User: The target is isochorismatase from Kurthia: MTKEQFLAVMDDFVDGAIGEVALDESLQYVGVDSMRMMMAVEAFRASGSDVTFVELVRNPTLAAWMERIVK

The starting antibody Fv, numbered sequentially along each chain (H: heavy, L: light), is: VH: QVQLVQSGAEVKKPGASVKLSCKASGFTINSKQISWVRQAPGQGLEWMGEIIPKFDTTNYAQKFQGRVTITADTSTSTAYMELSSLRSEDTAVYYCARLRSGGPPKGRTSPEEYTASWGQGTLVTVSS VL: DIQMTQSPSSLSASVGDKVTITCHASQGSRYKLAWYQQKPGKAPKPLIYAADKLQSGVPSRFSGGGSGADYTLTISSLQPEDFATYYCQQKYGPTYTFGQGTKVEIK

Here is the predicted structure of the unmutated complex.
Amino acid sequence: MTKEQFLAVMDDFVDGAIGEVALDESLQYVGVDSMRMMMAVEAFRASGSDVTFVELVRNPTLAAWMERIVK
Amino acid sequence: QVQLVQSGAEVKKPGASVKLSCKASGFTINSKQISWVRQAPGQGLEWMGEIIPKFDTTNYAQKFQGRVTITADTSTSTAYMELSSLRSEDTAVYYCARLRSGGPPKGRTSPEEYTASWGQGTLVTVSS
Amino acid sequence: DIQMTQSPSSLSASVGDKVTITCHASQGSRYKLAWYQQKPGKAPKPLIYAADKLQSGVPSRFSGGGSGADYTLTISSLQPEDFATYYCQQKYGPTYTFGQGTKVEIK
């Protein structure tokens, strides 16, 4: 998954604009609750990622998710 | 008070290129998304693309892919849009904008701080 | 490509009338839909964000509704200053898409 594809998916799940999310802030602060995390996992896996929900919950920041998912 | 101030009107011939600027004042663009939207005379609004300076990424509408280039200079808080291979149907007012579709995070900002911002528009006329 | 279709394309109404404008998306967003008002020679003015949230400073006679693929803008009691063209706009994936606009004329 490219950086552009990742950001487009995340923009659908955050409140506000993805370009305004701090890399190290909790994604829960921008509206990504457990339900949105599950939906995001589904979207990332539909794009060929092997990411799991547990992996995303452990460190729910934009930086951590990018590092795990963007190639 | 946030403002987007655009460069002045341009007259171009078919086949030429145009590069428009959009300077932000009252904020820096390195933490924002900037879109370009055009409106031909008597027509509706048409999104062309965006830049996300924080991630150094761009997204373009399919119609403009290959002809449009959007860039940003964070040191001057200025976004640019270049459109190549101009035709008469590219005659339009071109806006830069911070578009808003969703709301701010709960408790983070007031709706007013999260308002869409539009530049004044730049008329580009393409005529032979 | 995502298409946004507004209905009607134009309408005429009297001061005090209730006006409803609809917007249909060929693929629905989760909630990232906005409404704008545009007067001749001016940039669009934001009215509604997140489908149903009123922008600060916008009169309470404006309201938004809908979800998924179908959205409405309502003006409960039309005023002379509401003469304008109205646009819906969706963000879906990497793409912003505008409706074709609805011109509202005051009789």

Reply: All structures and binding effects here are computed estimates that would need experimental confirmation.

User: True or false: H:Lys32 to Tyr with L:Arg30 to Ala would cost some binding.

Reply: False; predicted binding improves, and this becomes the working design. H:Tyr32 still packs against the target's Glu20, though without lysine's salt bridge, and L:Ala30 gives up only marginal contacts. Either substitution could be responsible.

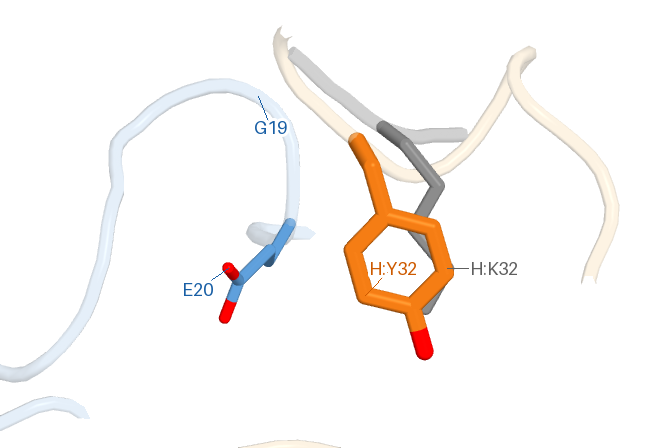
H:Lys32 to Tyr near Gly19 and Glu20, with the old side chain gray, the new orange and target residues blue. The close-ups each come from a single predicted structure, whose polar contacts are dashed; the text counts only contacts that most of the models share.

User: Does L:Pro94 to Gly make a weaker or stronger partner?

Reply: Stronger, the predictions say, so it is kept. Proline rests on the target's Ala8, which glycine only grazes, while L:Tyr31 gains packing against the target's Arg36. A more flexible loop may settle better against the helix.

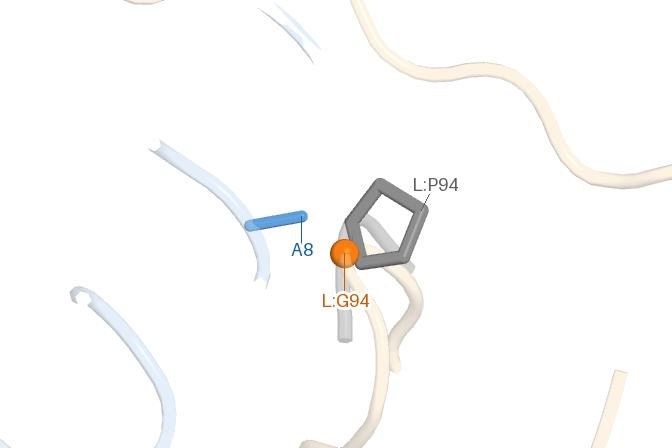
L:Pro94 to Gly near Ala8.

User: Pick the word for H:Arg100 to Tyr with L:Lys32 to Asn: stronger or weaker?

Reply: Weaker, as modelled, so neither stays. H:Arg100 forms a salt bridge with the target's Glu20, and L:Lys32 hydrogen-bonds to the target backbone at Asp11, Val14 and Gly16. Their uncharged replacements hold no steady contact with this acidic surface.

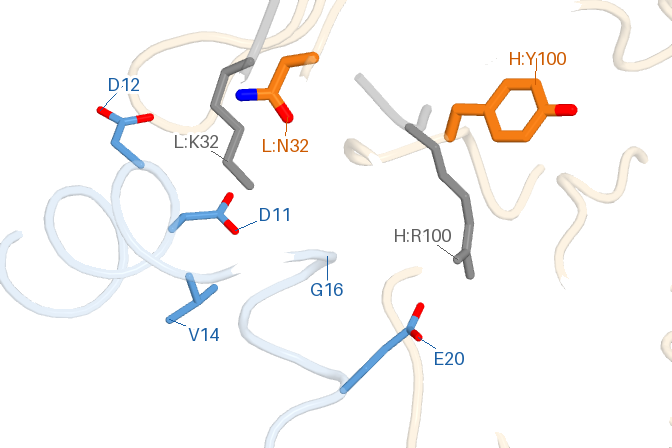
L:Lys32 to Asn and H:Arg100 to Tyr near Asp11, Val14, Gly16 and Glu20.

User: True or false: H:Lys54 to Met with L:Lys32 to His would cost binding.

Reply: True; predicted binding falls sharply, and the pair is dropped. No reliable pose emerges. Both lysines donate hydrogen bonds to the target backbone, H:Lys54 at Val21. Methionine's side chain cannot, and histidine probably lacks the reach.

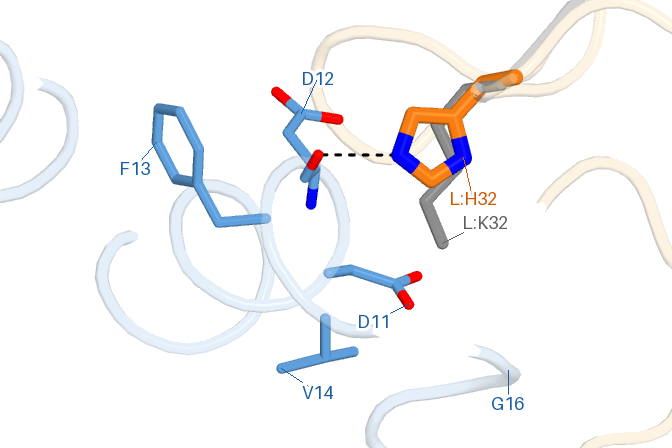
L:Lys32 to His near Asp11, Val14 and Gly16.

User: Is H:Lys54 to Ala with H:Phe55 to Leu weaker or stronger?

Reply: Weaker, the model suggests, so the working design stands. Alanine loses the hydrogen bond to the target's Val21. Leucine keeps the target's Leu7 but trades Leu23 for Ile18, perhaps filling this hydrophobic patch less well.

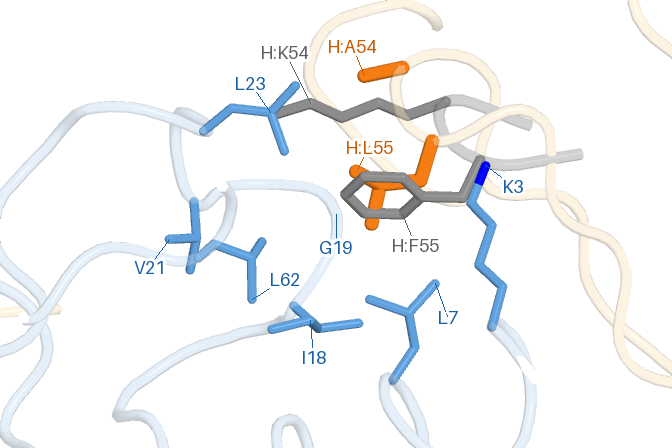
H:Phe55 to Leu and H:Lys54 to Ala near Leu7, Ile18, Val21 and Leu23.

User: Stronger or weaker: H:Phe55 to Ser with H:Tyr114 to Phe?

Reply: Much weaker by prediction, and discarded. The binder's placement becomes uncertain. Small, polar serine seems a poor replacement for a ring covering the target's Leu7 and Leu23, though changing H:Tyr114, which lies against the target's Gly16, may contribute.

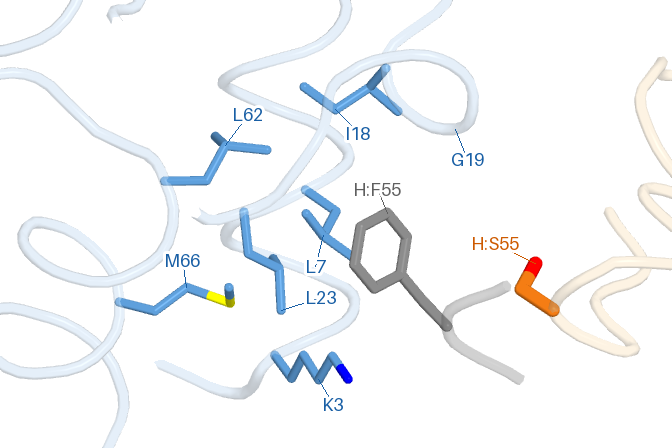
H:Phe55 to Ser near Leu7 and Leu23.

User: True or false: H:Pro105 to Asn with L:Lys32 to Phe would sacrifice binding.

Reply: True; the computed loss is large, so both are rejected. Phenylalanine still packs on the target's Asp12 but cannot make lysine's backbone hydrogen bonds. Asparagine loses proline's contact with the target's Asp15, and H:Arg100's salt bridge also disappears.

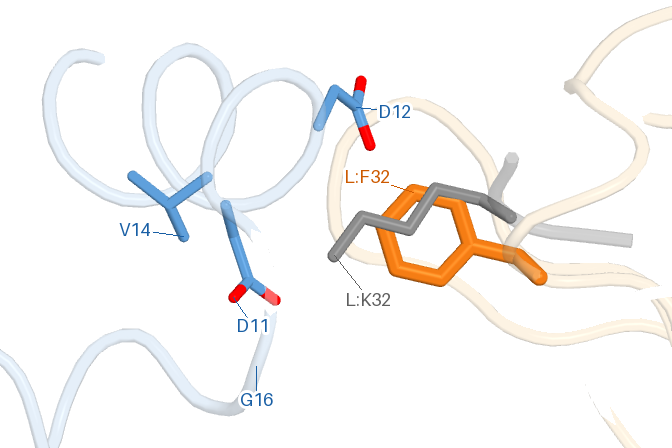
L:Lys32 to Phe near Asp11, Asp12, Val14 and Gly16.

User: Does H:Lys54 to Arg give a weaker or stronger partner?

Reply: Apparently neither, by prediction, so lysine stays. Arginine loses packing on the target's Gly19 but preserves the Val21 backbone hydrogen bond, suggesting that either long, positive donor can serve.

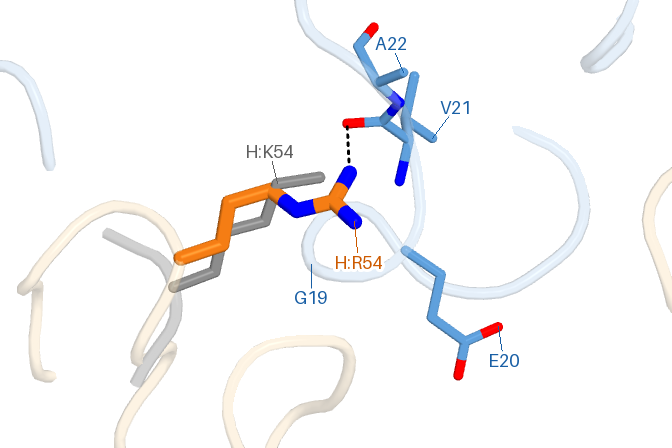
H:Lys54 to Arg near Gly19 and Val21.

User: Choose for H:Gln33 to Gly with L:Gly94 to Val: stronger or weaker?

Reply: Far weaker, as computed, and not kept. There is no dependable pose. Glycine removes the amide that hydrogen-bonds to the target's Asp11 and the backbone of Ile18 and Gly19, while valine may constrain the light-chain loop.

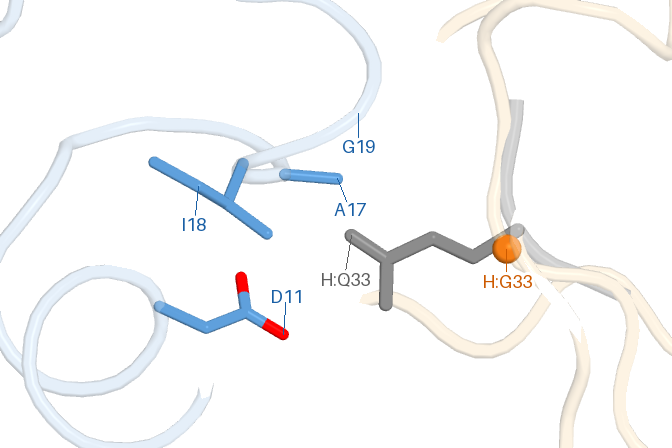
H:Gln33 to Gly, laid onto the earlier design's pose, near Asp11, Ile18 and Gly19.

User: True or false: H:Phe55 to Trp with L:Gly94 to Ser would cost binding.

Reply: True; predicted binding drops, so the working design holds. Tryptophan additionally reaches the target's Leu62, Met66 and Ile18 backbone, but H:Thr57 loses its packing on the target's Lys3 and Leu7. The larger ring may displace its neighbor, or serine may restrict its own loop.

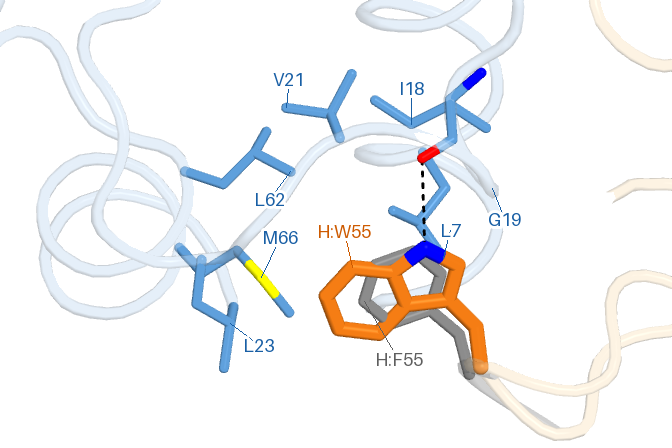
H:Phe55 to Trp near Leu7, Ile18, Leu62 and Met66.

User: Is H:Asn30 to Tyr with H:Arg108 to Lys weaker or stronger?

Reply: Stronger in the predictions, making it the working design. Neither new residue contacts the target steadily, and arginine's contacts with the target's Glu25 and Tyr29 vanish. The benefit may be indirect: H:Tyr32 gains a hydrogen bond to the target's Glu20, and H:Lys54 one to the Gly19 backbone.

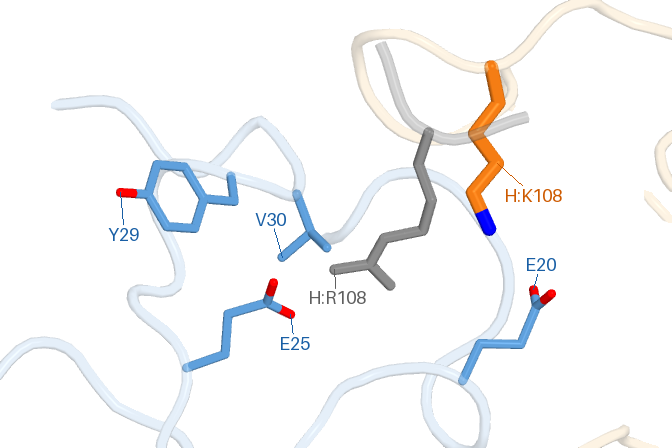
H:Arg108 to Lys near Glu25 and Tyr29.

User: Which word fits H:Lys54 to Ile with H:Thr58 to Ala: stronger or weaker?

Reply: Weaker by a wide predicted margin, so both go. Isoleucine packs on the target's Gly19 but loses the backbone hydrogen bond. H:58 only brushes the target either way, making lysine's removal the likelier cause.

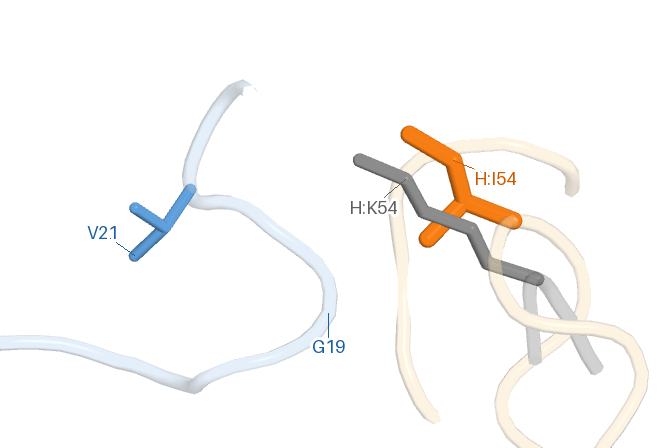
H:Lys54 to Ile near Gly19 and Val21.

User: True or false: H:Asp56 to Ser with L:Tyr92 to His would reduce binding.

Reply: True in the model, and neither is retained. H:56 has no steady target contact before or after. Histidine scarcely reaches the target's Asp12, where tyrosine packs, so the larger ring may fit better.

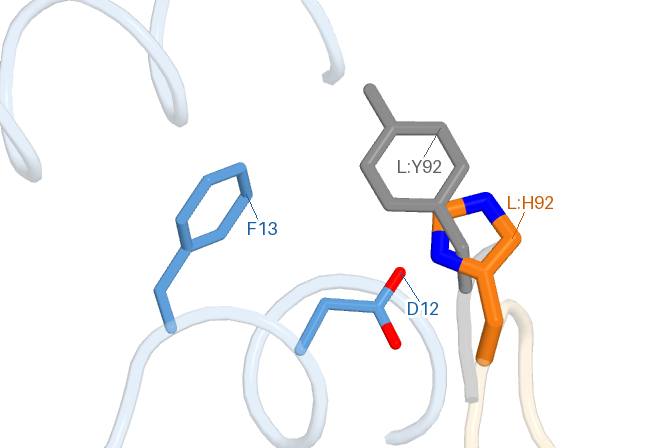
L:Tyr92 to His near Asp12 and Phe13.

User: Does H:Ser31 to Phe with H:Lys106 to Arg make a weaker or stronger partner?

Reply: Neither; predicted binding is about equal, and the working design stays. Phenylalanine packs on the target's Gly19 as serine does. Arginine adds packing and a backbone hydrogen bond at the target's Tyr29, without evident benefit.

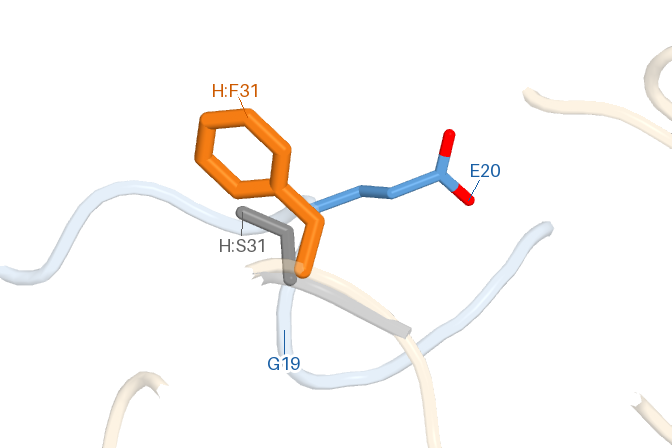
H:Ser31 to Phe near Gly19 and Glu20.

User: Pick one for H:Ile52 to Tyr with H:Tyr114 to Asn: stronger or weaker?

Reply: Stronger, as modelled, and both carry forward. H:Tyr52 packs against the target's Ile18, which isoleucine hardly reaches, while H:Asn114 surrenders only a faint contact with the target's Glu20. Better hydrophobic coverage is plausible, though neither substitution is tested alone.

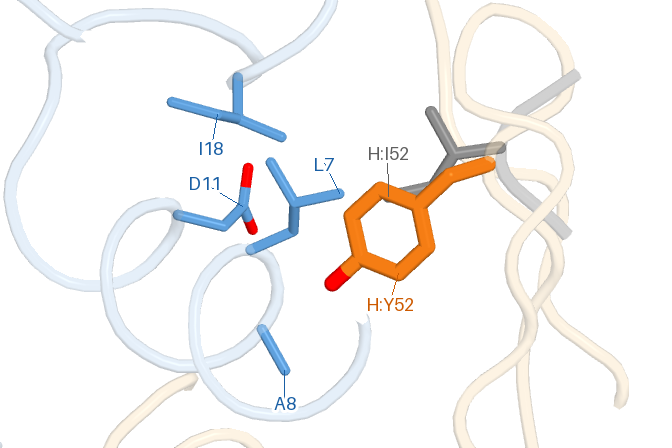
H:Ile52 to Tyr near Leu7 and Ile18.

User: True or false: H:Pro104 to Glu with L:Tyr31 to Glu would cost binding.

Reply: True; the predicted loss is severe, so both are rejected. L:Tyr31 packs against the target's Phe13, Arg36 and Met39, whereas glutamate only skims Arg36. H:Glu104 puts negative charge near the target's Asp15, probably adding repulsion.

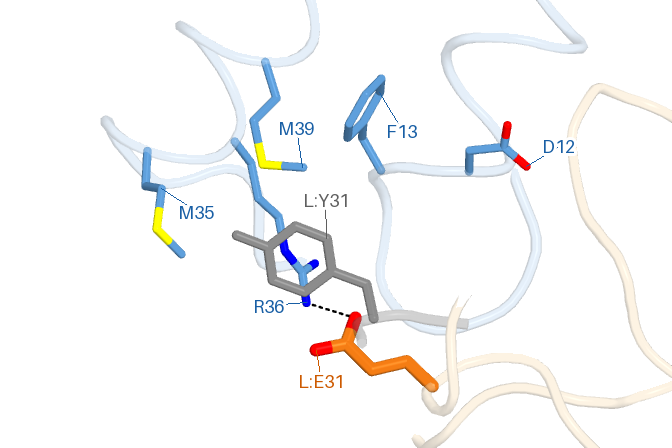
L:Tyr31 to Glu near Phe13, Arg36 and Met39.

User: Is H:Tyr32 to Phe with L:Tyr96 to Ile weaker or stronger?

Reply: Much weaker, the predictions indicate, and not adopted. Phenylalanine lacks the hydroxyl that bonds to the target's Glu20. L:Tyr96 contacts the target only lightly but may support its neighbors, since L:Lys32 and L:Lys91 lose salt bridges to the target's Asp11 and Asp12, respectively.

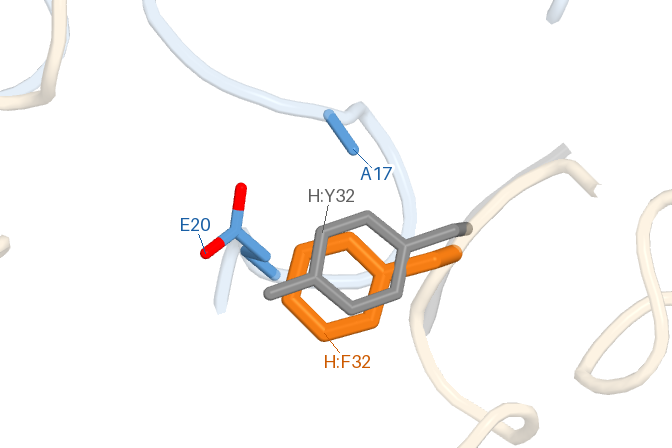
H:Tyr32 to Phe near Ala17 and Glu20.

User: Stronger or weaker: H:Tyr52 to Ser with H:Arg100 to Lys?

Reply: Far weaker, as computed, so the working design stands. Lysine preserves the salt bridge to the target's Glu20, but serine loses the packing on Ile18. That points toward the missing ring, without excluding a preference for arginine.

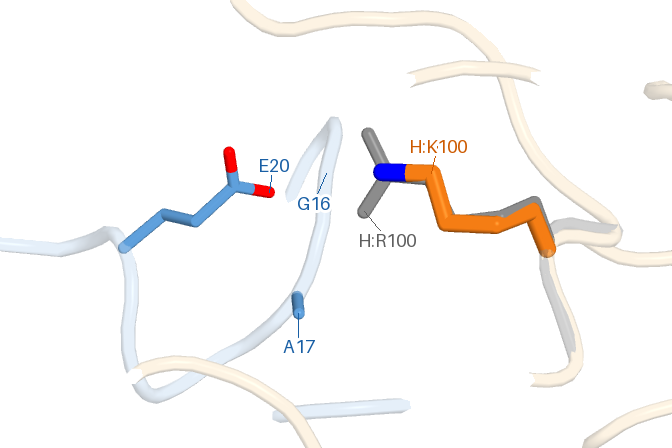
H:Arg100 to Lys near Gly16, Ala17 and Glu20.

User: Which design is best overall?

Reply: The last working design has a confidently modelled interface and far better predicted binding than the start. It carries H:Asn30 to Tyr, H:Lys32 to Tyr, H:Ile52 to Tyr, H:Arg108 to Lys, H:Tyr114 to Asn, L:Arg30 to Ala and L:Pro94 to Gly.

Its sequence is: VH: QVQLVQSGAEVKKPGASVKLSCKASGFTIYSYQISWVRQAPGQGLEWMGEIYPKFDTTNYAQKFQGRVTITADTSTSTAYMELSSLRSEDTAVYYCARLRSGGPPKGKTSPEENTASWGQGTLVTVSS VL: DIQMTQSPSSLSASVGDKVTITCHASQGSAYKLAWYQQKPGKAPKPLIYAADKLQSGVPSRFSGGGSGADYTLTISSLQPEDFATYYCQQKYGGTYTFGQGTKVEIK

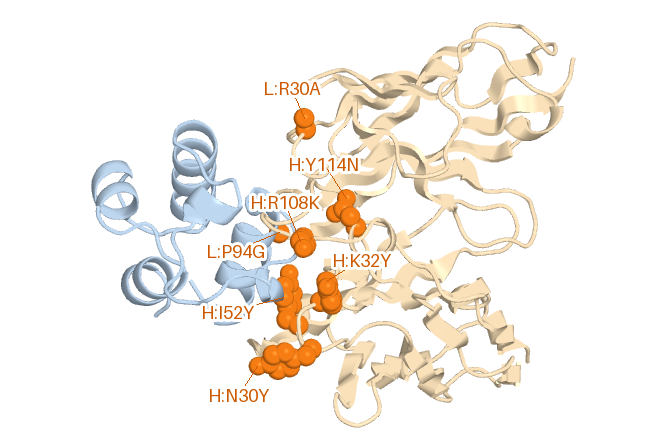
The final complex, target pale blue and binder pale orange, with side chains that differ from the start as orange spheres.

User: What does this target want from a binder?

Reply: The predictions favor positive charges and hydrogen-bond donors along the target's acidic stretch and exposed backbone from Asp11 to Val21. L:Lys32, L:Lys91 and H:Gln33 engage Asp11, H:Arg100 and H:Tyr32 hold Glu20, and lysine or arginine at H:54 reaches the Val21 backbone.

They also favor aromatic rings on the target's hydrophobic patches: H:Phe55 on Leu7 and Ile18, H:Tyr52 on Ile18, and L:Tyr31 and L:Tyr92 on Phe13 and Met39. Glycine suits L:94.

They disfavor stripping those donors, shrinking those rings or adding acidic side chains at the interface, and extra contacts alone guarantee nothing. Most substitutions come in pairs, so these individual preferences remain largely inferences.